Reading a nanobody interface with a yeast cullin neddylation protein

The starting design is a nanobody that sets all three of its binding loops, CDR1, CDR2 and CDR3, against a largely helical surface of the Defective in cullin neddylation protein from Saccharomycetaceae.

Target sequence: MASGTTNVSQQQVDKFRNAQIPEQLEDEILDVYARYSLDQDMTLRDLDGYFTDLEMPEELTKLVRRDEVVIPGTDVIDFSKIVKITYWLLIFMDNAAIVDDFWQLLVTCSGRDKQFPNVEWKDHVLGPNELKRIADFADMDDSSGVLDQLMKCATQGNRRYITYLDFAIILGKLGYLRF

Starting nanobody: EVQLLESGGGLVQAGDSLRLSCAASGRTLLIFAVGWFRQAPGKEREFVAAIQRLNGDTYYADSVKGRFTISRDNAKNTVYLQMNSLKPEDTAIYYCAAARFFPGDGYPDQSEYNYWGQGTQVTVSS

All structures and changes in binding described here come from computation, with no measurement to confirm them. Numbering runs sequentially along each chain rather than by an antibody scheme, and residues belong to the nanobody unless marked as the target's.

In CDR1, R27 forms salt bridges with target E28 and E55, while the T28 backbone hydrogen-bonds to target E28. In CDR2, L54 rests on target L90 and I91, R53 pairs with target D94, and D57 with target R178. From CDR3, R100 and Y115 reach target E55, and F101 lies against target P57 and M93. Each mutant is made from and compared with the baseline, the best design so far.

1. Q: What happens with N55S in CDR2 and D105Y in CDR3? A: Predicted binding is about the same, so the baseline stays. N55 lies against target F179, whereas serine meets target R178 and hydrogen-bonds through its backbone to target D94. Y105 settles on target A97, which aspartate only grazes. These contacts, and new ones from N74 and R100, bring no evident net benefit.

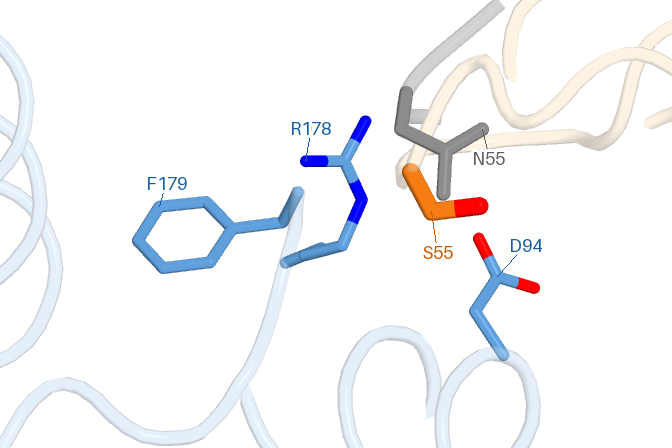
N55S beside target D94, R178 and F179, with the old side chain gray, the new one orange and target residues blue. In every panel, a dashed line is a polar contact in that particular model; the discussion ignores those that don't recur across predictions.

2. Q: How do I31L in CDR1 and F102Y in CDR3 fare? A: The mutant outperforms in silico and becomes the baseline. Isoleucine only brushes target L25, E28 and L90, but leucine, branching farther from the backbone, fits against all three. T28 also gains contact with target L25. Neither residue at 102 holds a steady contact here, which suggests that leucine matters more, although the replacements are not separated.

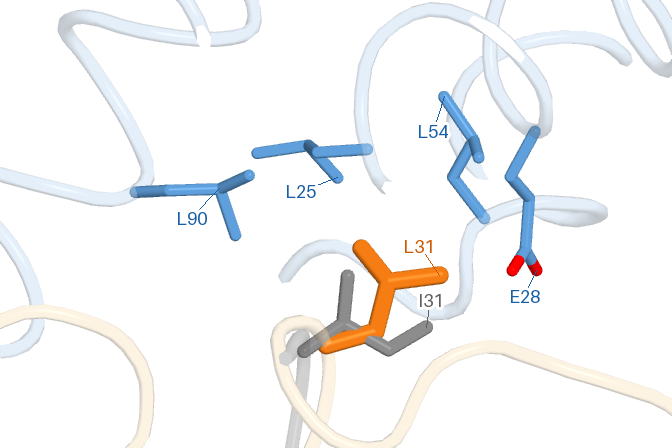
I31L among target L25, E28, L54 and L90.

3. Q: What about L31V in CDR1 with L54W in CDR2? A: The pair is computed to be strongly unfavorable and is dropped. In the baseline, L31 meets target L25, E28 and L90, and L54 nestles against target Y87, L90 and I91. The mutant cannot be placed reliably. Valine may be too short or tryptophan too bulky, but no new contacts are available to check either idea.

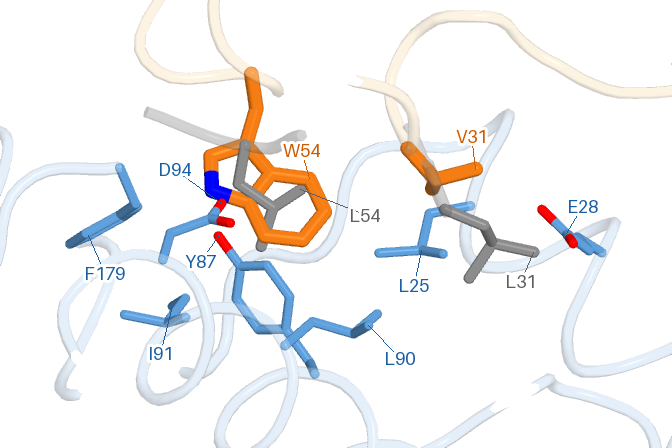
L54W and L31V with target L25, E28, Y87, L90 and I91.

4. Q: What does L54Y do alone? A: It is expected to hurt greatly, so leucine stays. L54 combines hydrophobic contact along a target helix with a backbone hydrogen bond to target D94. With tyrosine, no convincing binding arrangement emerges. The site probably suits a compact aliphatic side chain better than a long, rigid aromatic one with a polar tip.

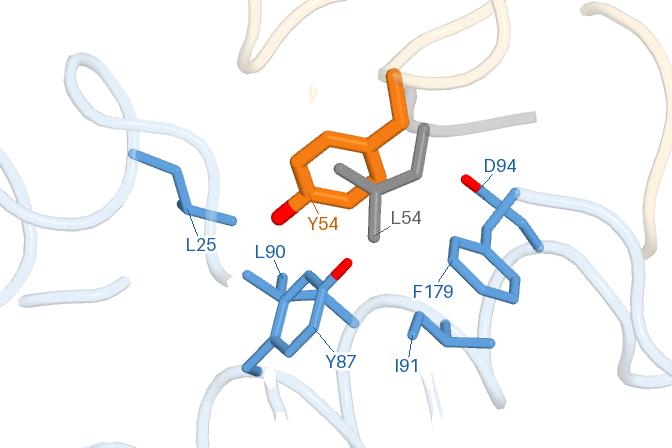
L54Y near target Y87, L90, I91 and D94.

5. Q: What follows from L31R in CDR1 and Q52R in CDR2? A: The computed effect is roughly neutral, and neither is kept. R31 preserves leucine's contacts, presumably through its hydrocarbon stem, and adds a salt bridge to target E28 and a hydrogen bond to the target L54 backbone. Position 52 switches from leaning on target D94 to bonding with its backbone. However, R27 and T28 lose contacts with target E28, possibly cancelling the gains.

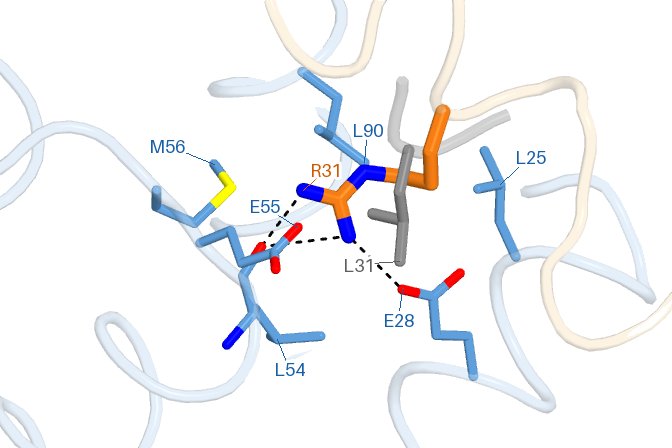
L31R among target L25, E28, L54 and L90.

6. Q: How does N55S fare alongside L30G in CDR1? A: This mutant is predicted to bind more weakly and is set aside. Glycine gives up leucine's contact with target P22. S55 still touches target R178 and F179 but lacks the hydrogen bonds to target D94 that N55 makes in this baseline. T28 also loosens its hold. Since N55S appears earlier in a neutral pair, L30G may be the costlier replacement, though the backgrounds differ.

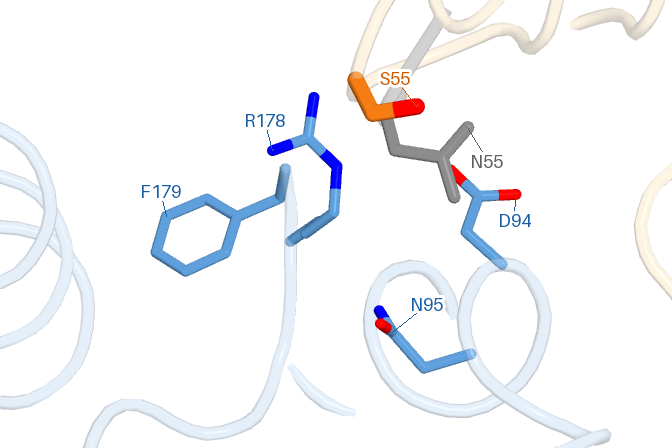
N55S next to target D94, R178 and F179.

7. Q: What is the effect of T28Q in CDR1? A: It underperforms by a wide margin in silico, and threonine remains. T28 sits against target L25 and E28, with its backbone bonded to the latter. Glutamine exchanges all of this for contact with target Q24, and the nanobody's L54 loses touch with target Y87. A short side chain seems to let CDR1 lie close to the helix.

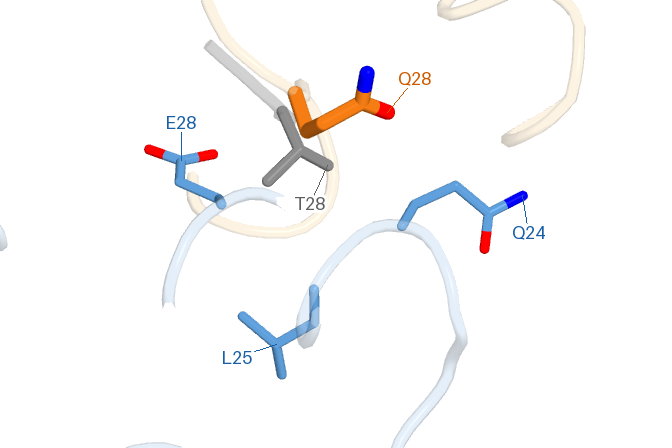
T28Q beside target Q24, L25 and E28.

8. Q: What if CDR1 takes R27E and T28S? A: Together they are expected to hurt, so the baseline holds. R27 forms salt bridges with target E28 and E55, whereas glutamate puts a negative charge near both. S28 keeps the backbone bond to target E28 but misses target L25, and N55 loses contacts with target D94. Charge repulsion is a likely cause, though serine may share the cost.

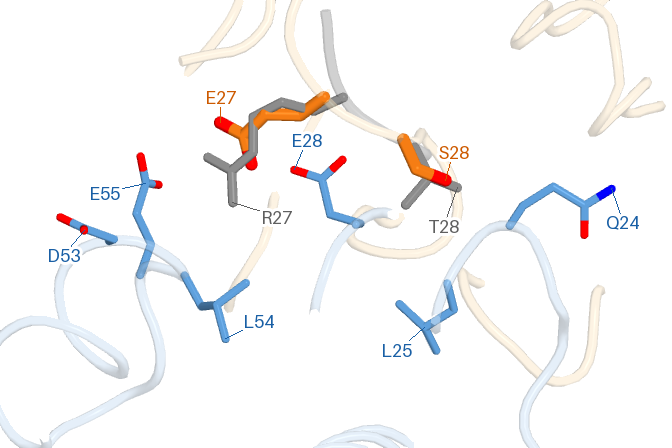
R27E and T28S with target L25, E28 and E55.

9. Q: How do N55W in CDR2 and P103A in CDR3 compare with the baseline? A: Weaker binding is predicted, and both are discarded. Tryptophan still lies against target R178 and F179 but loses asparagine's contact and hydrogen bonds with target D94. Proline only skims target M93 and A96, and alanine makes no lasting contact. The lost bonds could explain the result, as could a more flexible CDR3.

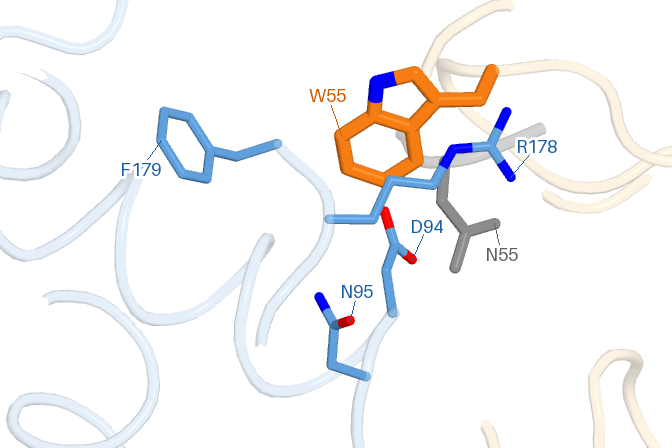
N55W near target D94, R178 and F179.

10. Q: What comes of R53I and L54W, neighbors in CDR2? A: They are computed to be very unfavorable and are not retained. Baseline R53 touches target M93 and pairs with target D94, while L54 covers the adjacent hydrophobic patch. The mutant has no dependable placement. Isoleucine cannot form that salt bridge, and tryptophan repeats the aromatic bulk tried earlier at 54, so either could contribute.

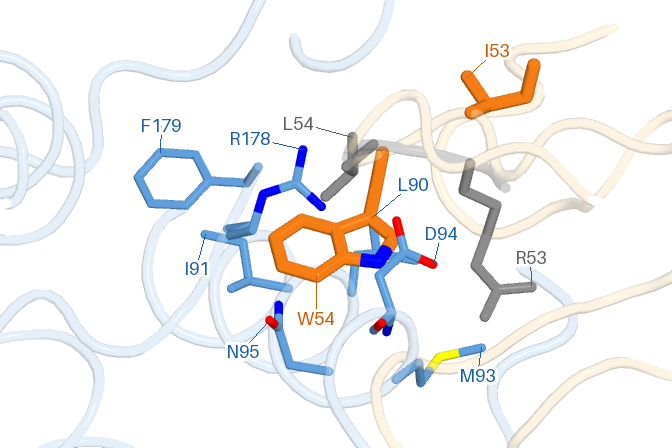
L54W and R53I, overlaid on the earlier design's pose, with target L90, I91, M93 and D94.

11. Q: And L31K in CDR1 with R53Y in CDR2? A: The mutant is predicted to bind far more weakly, leaving the baseline unchanged. Its position on the target is too uncertain to show what succeeds the L31 contacts or the R53 salt bridge to target D94. Because a positive residue at 31 is tolerated in mutant 5, suspicion leans toward R53Y, but lysine need not behave like arginine.

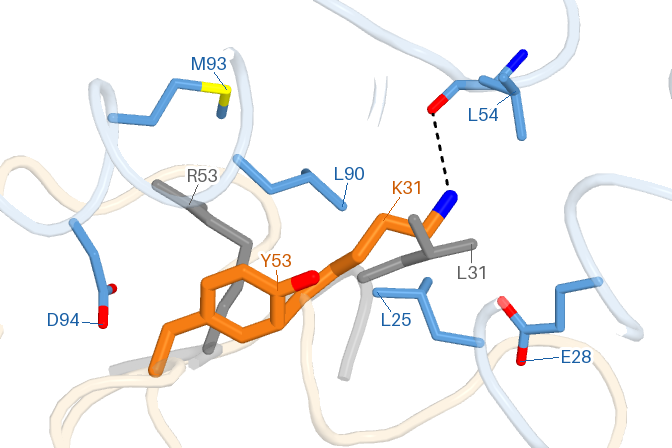
L31K and R53Y with target L25, E28, L90, M93 and D94.

12. Q: What does F32Y in CDR1 do? A: It is expected to help greatly, and it joins the baseline. Phenylalanine scarcely reaches target E55, a loop residue, whereas tyrosine hydrogen-bonds to it. The added hydroxyl probably gives the carboxylate a partner while the ring keeps its place. R27 now lies near the like-charged target R35, but any penalty appears to be outweighed.

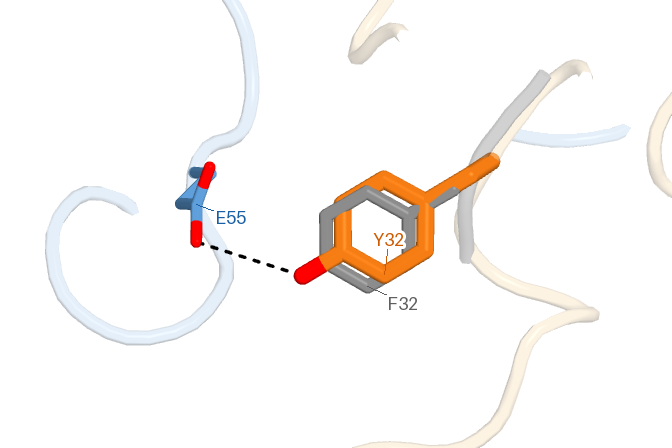
F32Y beside target E55.

13. Q: How does CDR1 respond to R27P and L31I? A: The mutant underperforms severely in silico and is dropped. Proline only grazes target E28, losing arginine's salt bridges to target E28 and E55 and its bond to the target D53 backbone. I31 holds none of leucine's contacts. The nanobody shifts, and although T28 and L29 find new contacts, L30 leaves target P22 and Y32 loses its bond to target E55. The disruption seems to spread across the loop.

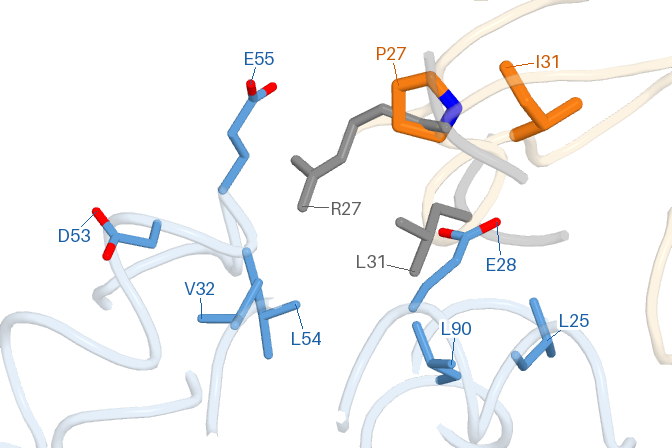
R27P and L31I among target L25, E28, D53, E55 and L90.

14. Q: What results from R27V in CDR1 and R53F in CDR2? A: Much weaker binding is predicted, so both arginines stay. Between them they form salt bridges with target E28, E55 and D94, which neither hydrophobic replacement can do. No trustworthy complex is obtained. Losing charge pairing in two loops is a plausible reason, but each replacement's share is unknown.

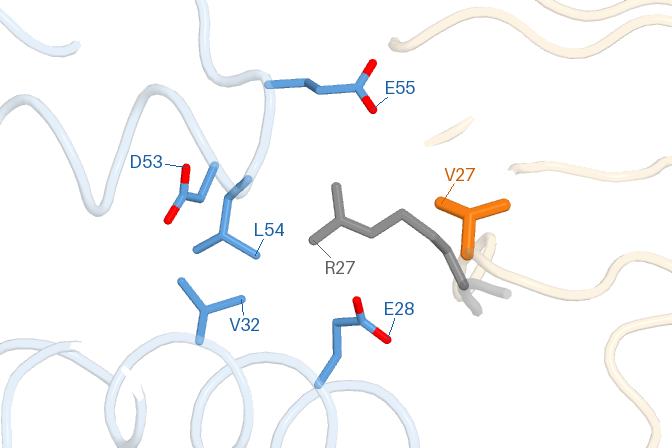
R27V, overlaid on the earlier design's pose, near target E28, D53 and E55.

15. Q: What happens with R100H and F101G in CDR3? A: The pair is computed to be favorable and enters the baseline. Histidine rests on target E55 as arginine does, and position 101 remains only marginally in touch with target M93, so local contacts do not explain the gain. Elsewhere, L30 gains target L25, L31 gains target L54, and Q52 gains target D94. A less bulky CDR3 may let the other loops settle closer.

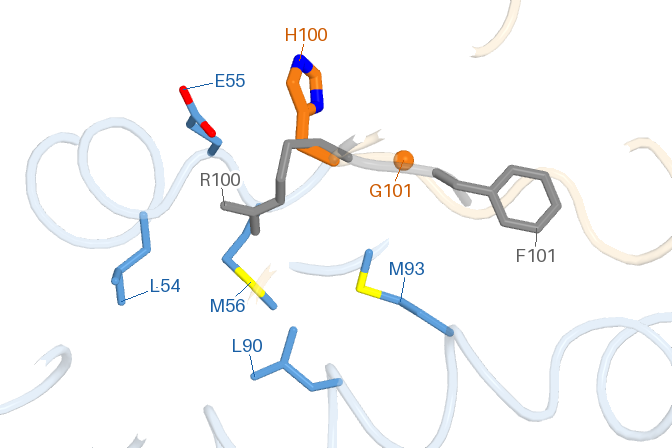
R100H and F101G with target L54, E55 and M93.

The best design overall is mutant 15, which carries I31L, F32Y, R100H, F101G and F102Y and is predicted to bind far more tightly than the start. In its confidently modelled interface, Y102, initially without a steady partner, lies against target P57, L60, M93 and A96 and hydrogen-bonds to target E59 and K122.

Final nanobody: EVQLLESGGGLVQAGDSLRLSCAASGRTLLLYAVGWFRQAPGKEREFVAAIQRLNGDTYYADSVKGRFTISRDNAKNTVYLQMNSLKPEDTAIYYCAAAHGYPGDGYPDQSEYNYWGQGTQVTVSS

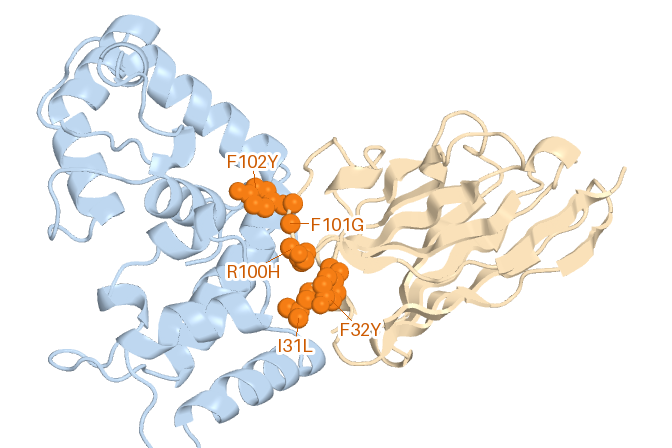
The whole final complex, with the target pale blue, the nanobody pale orange and side chains that differ from the start as orange spheres.

For this target, the predictions favor a binder that pairs with its acidic residues and covers the hydrophobic patches between them. In CDR1, that means arginine at 27 and a short threonine at 28 facing target E28, with leucines at 30 and 31 over target P22, L25 and L90. Tyrosine at 32, bonding to target E55, is the one gain traced to a single replacement. In CDR2, they favor arginine at 53 for target D94, leucine at 54 for target Y87, L90 and I91, and a small polar residue at 55, with D57 retained opposite target R178. In CDR3, H100, G101 and Y102 are favored, though each is supported only as part of a pair.

The predictions argue most directly against aromatic bulk at 54 and glutamine at 28. Paired replacements also caution against removing the positive charge at 27 or 53, or the side chain at 30. An added salt bridge need not improve predicted binding when neighboring residues lose their contacts.